The target is D-aminoacyl-tRNA deacylase from Gammaproteobacteria, an enzyme that removes D-amino acids from mischarged tRNAs. The site is a mostly helical surface where acidic side chains surround a patch of proline, leucine and tyrosine.

Target sequence: MKALLQRVTSAHVTVDQTMVSSIGSGVLVFLAVLKGDGPDQADWLANKIVRYRIFPSEDRPMDRSLVDIEGDALVVPQFTLAAQTARGNRPDFSQAMAPEEARDLFEYFVTSLRSIHPKVKVGSFQENMQVSLVNDGPVTIFLSREPAPVQE

Starting minibinder, 91 residues: GGFSNDPNAKYAVVIRVEGQDLYVYANERAAKELSKILKKLEGKKLTFEELDKRLKPFLNDRNYAYLKFEAKKRGEVALSFYSKKVKRVRV

The predicted pose of the binder on its target:
């Protein structure tokens, strides 16, 4: 499971010119659900996102977590993070989980995240979204959690 | 509701499905009610529809979403359970 985190002063999602969700200071999370992902990958990423120290303190520029600042999270489904880019110029998304299963695991991820940090807003699954943000920093972090390889 | 988020609950009913433990914190009456239902379900292969019908009132959002994902992915799941008295340490 892959996540792209952006530290923001604000972010919002618009669908067909209607605002679906909006946050103030916090983190924008683009999430890709991959084949072989399960609840364990979702739980690991949820814990990491709320605890990863990307917010400033008086002493350090990257010292506080999302939980520490009581900030907002906006979670946006972004299967295109699954792109395999090493070969050719046509994006390959074959690693992305199938849409119905991906929706169910995305919903699990959101509930897992809300269970440890309640200030969570969500984009719109399987819709064209316009995502607006003010990146604060800038600060952008890639996070990834892969399933363990199957061994005989 | 009061089954999964009660900080003063004296009992935990622990439901194991596909390698995760789903904790349901409850008073004695609710824990006994849930345990009676689970005893009838234990060891059987169950669809999400069957789990939803029987267990939805007892599950928090995370536990429900877990069961939904695993049961739909696999078609059917089996569960096991136990209950215990919970003594919460004051923090």
């Amino acid at each position: 499971m892959k996540a792209l985190l952006q530290r923001v002063t604000s972010a919002h999602v618009t669908v067909d010119q209607t605002m679906v969700s909006s946050i103030g200071s916090g983190v924008l999370v683009f999430l890709a659900v991959l084949k072989g992902d399960g609840p364990d990958q979702a739980d690991w990423l949820a814990n990491k996102i709320v605890r990863y120290r990307i917010f400033p303190s008086e002493d350090r520029p990257m010292d506080r977590s999302l939980v520490d600042i009581e900030g907002d999270a906006l979670v946006v489904p972004q299967f295109t993070l699954a792109a395999q880019t090493a070969r050719g110029n046509r994006p390959d998304f074959s690693q992305a989980m199938a849409p119905e299963e991906a929706r169910d695991l995305f919903e699990y991820f959101v509930t897992s995240l809300r269970s440890i940090h309640p200030k969570v807003k969500v984009g719109s699954f399987q819709e064209n979204m316009q995502v607006s943000l003010v990146n604060d920093g800038p600060v952008t972090i890639f996070l990834s959690r892969e399933p363990a390889p199957v061994q005989e | 509701g009061g089954f999964s988020n009660d900080p003063n609950a004296k009992y935990a009913v622990v439901i194991r499905v596909e390698g995760q433990d789903l904790y349901v914190y409850a008073n004695e009456r609710a824990a006994k009610e849930l345990s009676k239902i689970l005893k009838k379900l234990e060891g059987k292969k169950l669809t999400f529809e069957e789990l939803d019908k029987r267990l939805k009132p007892f599950l928090n959002d995370r536990n429900y979403a877990y069961l939904k994902f695993e049961a739909k992915k696999r078609g059917e799941v089996a569960l096991s359970f136990y209950s215990k008295k919970v003594k919460r340490v004051r923090v």

All structures and binding effects here are computed estimates, which only experiments could confirm.

The starting design, our initial lead, meets the target mainly through helix 3. Its A65, Y66 and F69 cover the area around target P39, L105 and Y108, while its R62, K68, K72 and K73 form salt bridges with target D43, E107, D104 and E101, respectively. From strand 2, binder Q20 hydrogen-bonds to target D40 and D43. Every mutation is made in the binder.

What does Y66W+F69K do to the starting design? The mutant is a far poorer predicted binder. Binder Y66 originally rests against target P39 and Y108, and F69 against target P39, E101, D104 and L105, but the mutant cannot be placed reliably. A bulkier ring or a charge beside nonpolar residues could each be responsible.

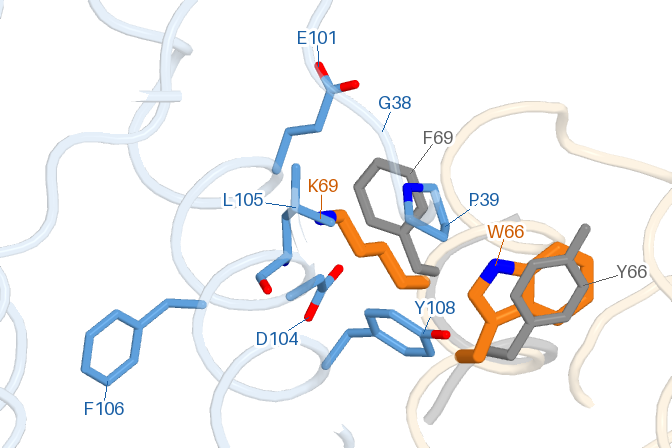
Y66W+F69K overlaid on the earlier pose, with old side chains gray, new ones orange and target residues, including P39, L105 and Y108, blue. The close-ups each come from a single predicted structure, whose polar contacts are dashed; a bond that most other predictions lack is treated as absent in the text.

How does F69R fare alone? It is computed to be strongly unfavorable, and no dependable pose emerges. Although target E101 and D104 are close enough to invite a positive charge, the phenyl ring's fit against target P39 and L105 seems to matter more.

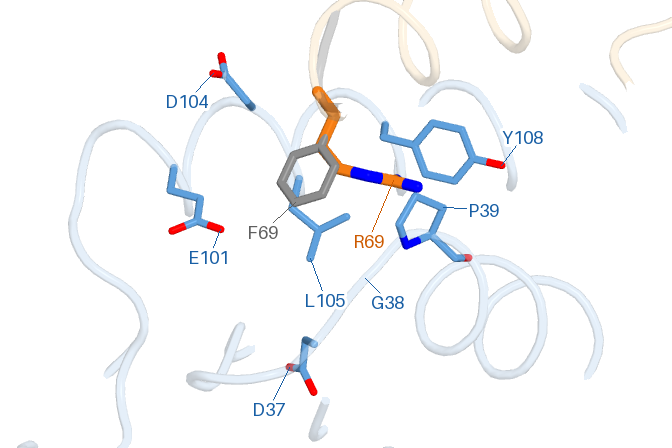
F69R overlaid on the earlier pose, near target P39, E101, D104 and L105.

What follows from K72M? A large predicted loss. Binder K72 both lies against target D104 and forms a salt bridge with it, whereas the mutant's placement is uncertain. Methionine is similarly long but neutral, which suggests that the charge is what counts.

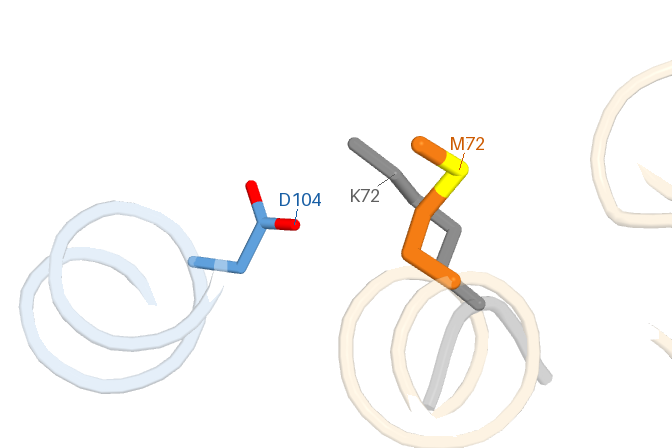
K72M beside target D104.

How does F3L+Q20R compare with the current lead? It is a far better predicted binder and becomes the current lead, carrying both mutations forward. Where Q20 offers hydrogen bonds to target D40 and D43, R20 forms salt bridges with both and adds a hydrogen bond to target Y108, although binder E70 loses its packing against target P39. Binder position 3, in a loop, makes no lasting contact either way. Arginine is thus the likelier cause, though neither mutation is tested alone.

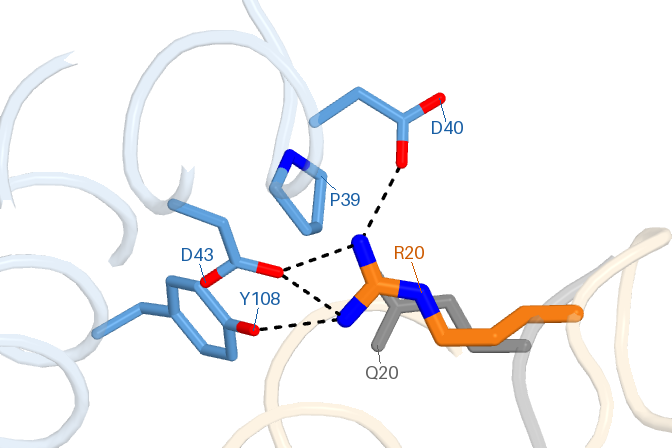
Q20R with target P39, D40, D43 and Y108.

What is the effect of F69V+K73H? It is expected to reduce affinity sharply. V69 still meets target P39, D104 and L105, but H73 only grazes target E101, where lysine makes a salt bridge, and the binder shifts. Valine's smaller surface and histidine's mostly neutral ring may both contribute.

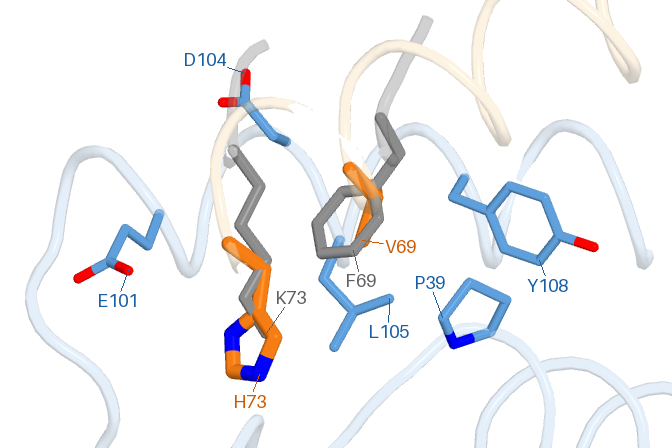
F69V+K73H with target P39, E101, D104 and L105.

Where does A65F leave the design? It underperforms badly in silico. Phenylalanine keeps alanine's contacts with target Y108 and T111 and also reaches target E107. Elsewhere, binder K68 gains a salt bridge to target D104, while binder K73 loses its bridge to target E101. The ring may be too large for this spot, disturbing how helix 3 sits despite the added contact.

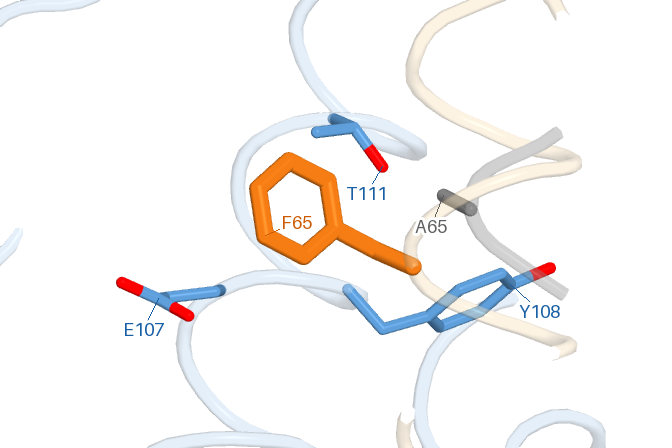
A65F against target E107, Y108 and T111.

What happens with D61L+F69R? The pair is computed to be highly unfavorable. In the current lead, D61 only brushes target T111 and F69 covers target P39, D104 and L105; the mutant has no trustworthy pose. The earlier result for F69R alone makes arginine the main suspect.

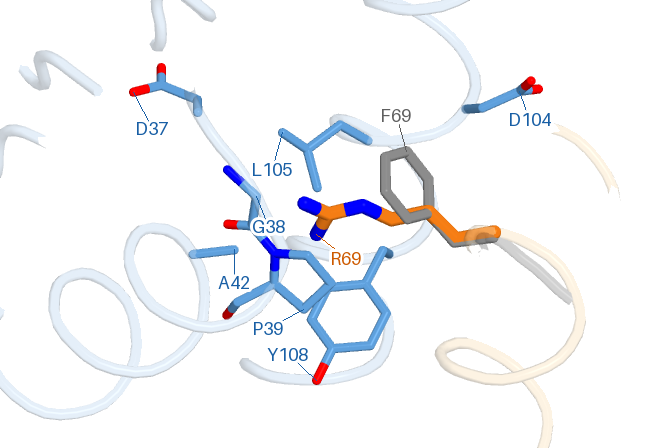
F69R overlaid on the earlier pose, among target P39, D104, L105 and Y108.

How does Y66N perform? It is a much poorer predicted binder. Tyrosine's packing against target P39 and Y108 gives way to an uncertain binding mode. Aromatic rings stack well on proline and on one another, and small, polar asparagine probably cannot supply that surface.

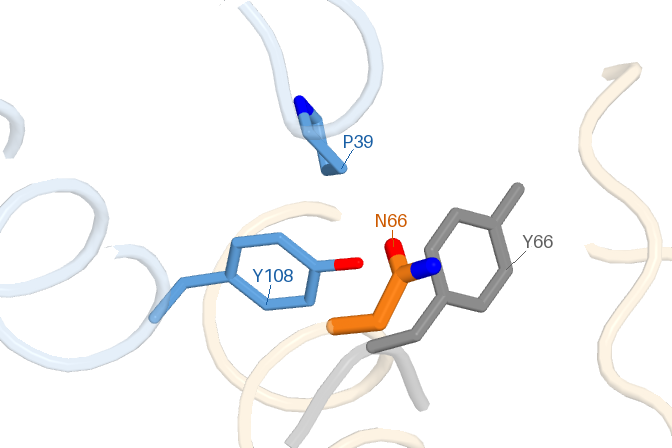
Y66N beside target P39 and Y108.

What should we expect of R20S+E70Y? The result is a large predicted loss, with no reliable placement. Serine is too short, and lacks the charge, to reproduce R20's links to target D40, D43 and Y108. That is a plausible cause, though a bulky tyrosine replacing E70, which hardly reaches target P39, could also interfere.

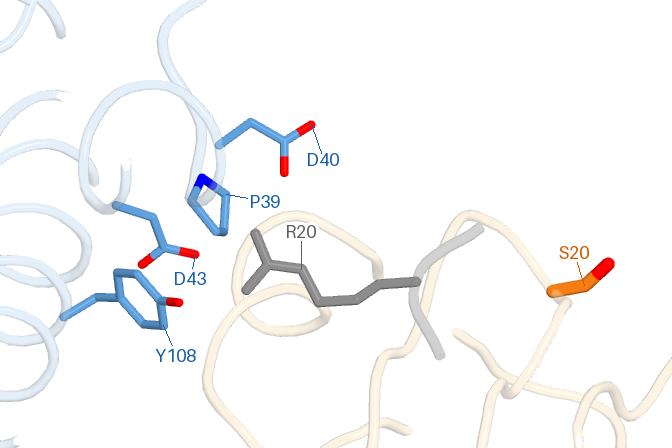
R20S overlaid on the earlier pose, near target D40, D43 and Y108.

What does F69Y+K72R change? Predicted binding is about the same, so the current lead stays. Y69 preserves the packing against target P39, D104 and L105, as a similar ring might be expected to. R72, however, holds no steady contact in place of lysine's bridge to target D104. The contacts do not explain why that loss leaves the outcome level.

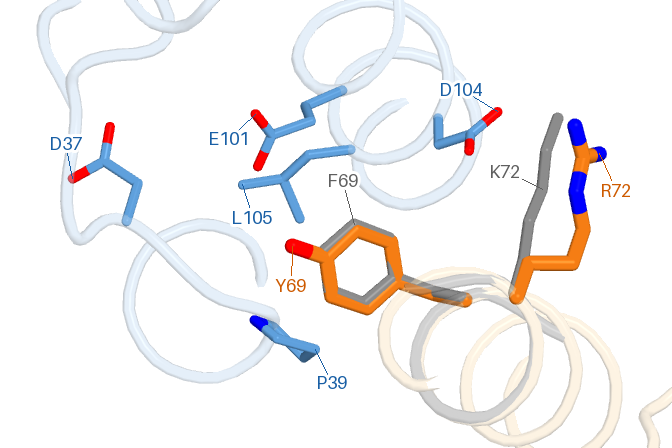
F69Y+K72R with target P39, E101, D104 and L105.

How does R62S+Y66V turn out? It underperforms by a wide margin in silico and cannot be positioned with confidence. In the current lead, R62 only skims target D43, Y108, T111, S112 and S115, while Y66 sits against target P39 and Y108. Losing the ring could suffice, as Y66N suggests, but removing a positive charge near an acidic surface may add to the cost.

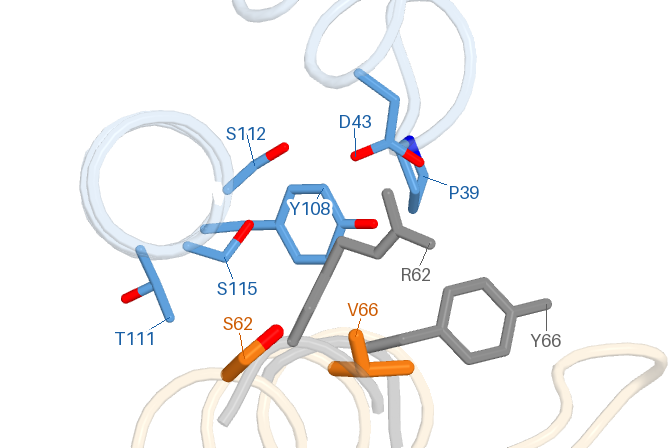
R62S+Y66V with target P39, D43, Y108 and S112.

What comes of R20A? It is expected to reduce affinity greatly. The salt bridges to target D40 and D43 and the hydrogen bond to target Y108 disappear, and alanine makes no lasting contact. This single mutation isolates the arginine's value and supports the earlier reading of F3L+Q20R.

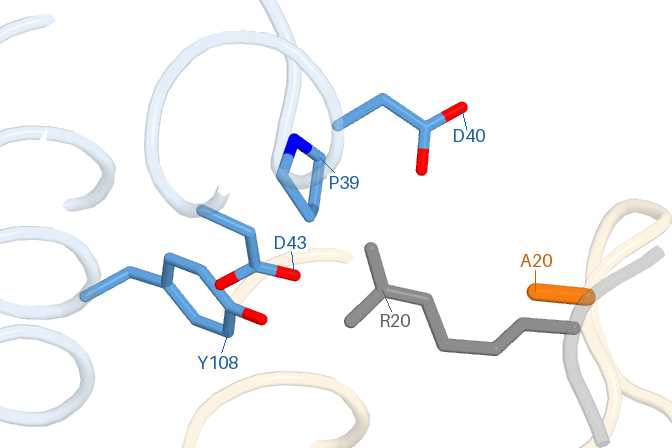
R20A with target D40, D43 and Y108.

And D61A? It is computed to be roughly neutral and is not kept. Aspartate and alanine alike make only glancing contact with target T111, so this side chain appears to contribute little.

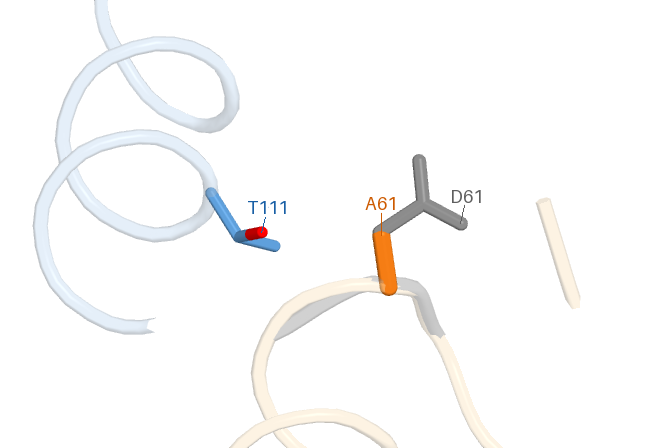
D61A beside target T111.

How does Y66Q+F69Y measure up? It is a far poorer predicted binder. Y69 keeps the phenylalanine's contacts, but Q66 retains only target Y108 and lets go of target P39. Binder R20 now lies against that proline and loses its hydrogen bond to target Y108. Given Y66N, and the tolerance of Y69 alongside K72R, the missing ring at position 66 is the more probable cause.

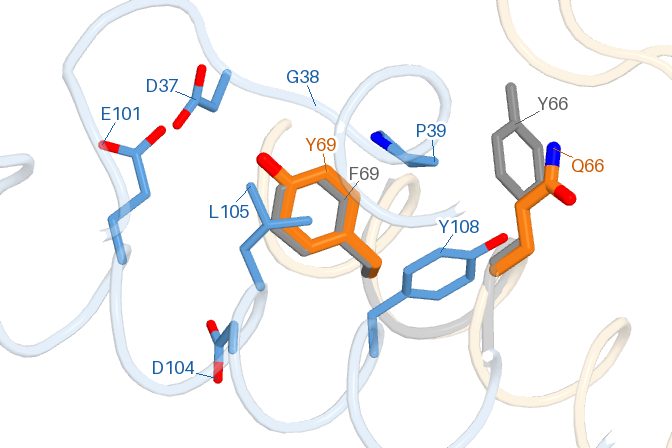
Y66Q+F69Y with target P39, D104, L105 and Y108.

What does R20Y bring? A large predicted loss. Tyrosine hydrogen-bonds to target D43 and Y108, but the salt bridges to target D40 and D43 are gone. Hydrogen bonds alone apparently cannot replace a positive charge at this pair of aspartates, which also fits the starting glutamine.

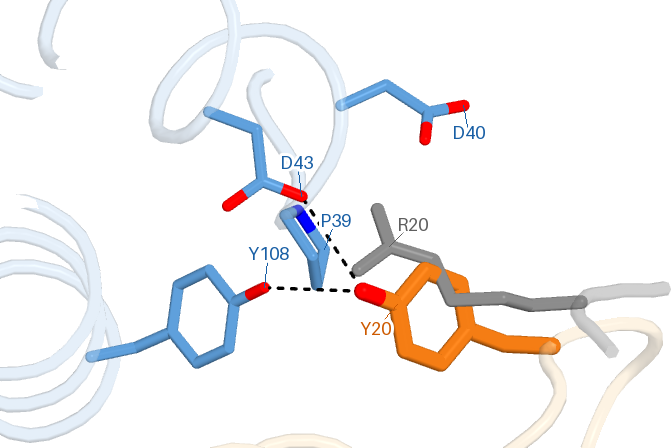
R20Y with target D40, D43 and Y108.

What is the outcome for R20L+F69L? It is computed to be very unfavorable, leaving the pose unresolved. L20 cannot form arginine's bridges to target D40 and D43, and L69, though nonpolar, lacks the flat ring that covers target P39, D104 and L105. The other substitutions at position 20 suggest enough damage there that F69L cannot be judged separately.

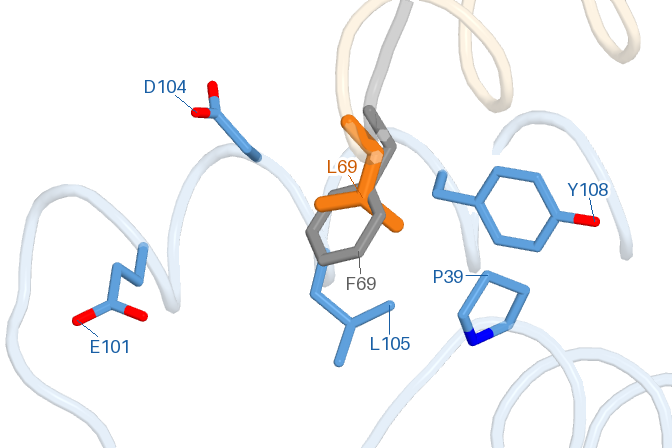
F69L with target P39, D104, L105 and Y108.

How does K72R fare on its own? It outperforms the current lead in silico and replaces it. R72 keeps lysine's packing and salt bridge with target D104 and adds a bridge to target E100, while binder K68 gains packing against target D104. Arginine's broad charged tip probably lets it span both acids. As F69Y+K72R shows neither these R72 bridges nor a gain, Y69 seems to cancel the benefit.

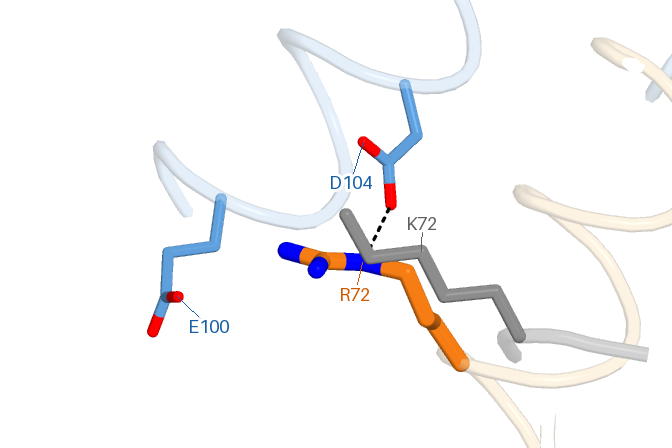
K72R with target E100 and D104.

The best design overall is F3L+Q20R+K72R, a far better predicted binder than the start, with a confidently modelled interface.

Final sequence: GGLSNDPNAKYAVVIRVEGRDLYVYANERAAKELSKILKKLEGKKLTFEELDKRLKPFLNDRNYAYLKFEARKRGEVALSFYSKKVKRVRV

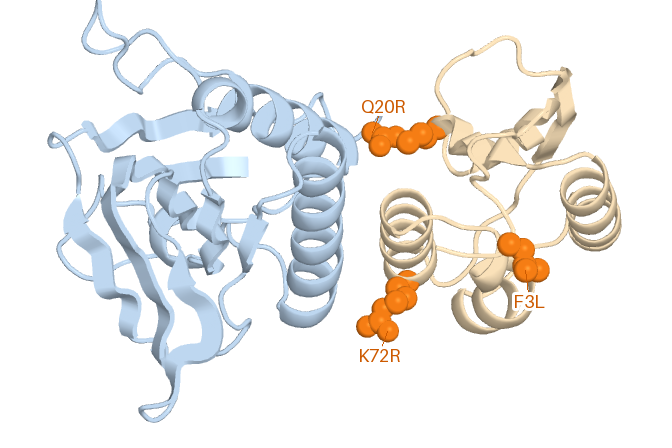
The final complex, with the target pale blue, the binder pale orange and the side chains changed by F3L+Q20R+K72R as orange spheres.

For this target, the predictions favor an aromatic center bordered by positive charges. Binder Y66 covers target P39 and Y108, and binder F69 lies against target P39, E101, D104 and L105. Beside them, small A65 suits the space at target Y108 better than a ring does.

Around that center, the predictions favor arginine at binder position 20, pairing with target D40 and D43, and at position 72, pairing with target E100 and D104. Binder R62, K68 and K73 add modelled bridges to target D43, E107 and E101, though none is tested alone. Binder position 61 tolerates alanine, and L3 has no evident interface role.

The changes to avoid, by these predictions, are neutral residues at binder positions 20 and 72, a bulky ring at 65, loss of the ring at 66, and a positive charge at 69. Even on so acidic a site, charge appears useful where it reaches carboxylates without displacing the aromatic packing.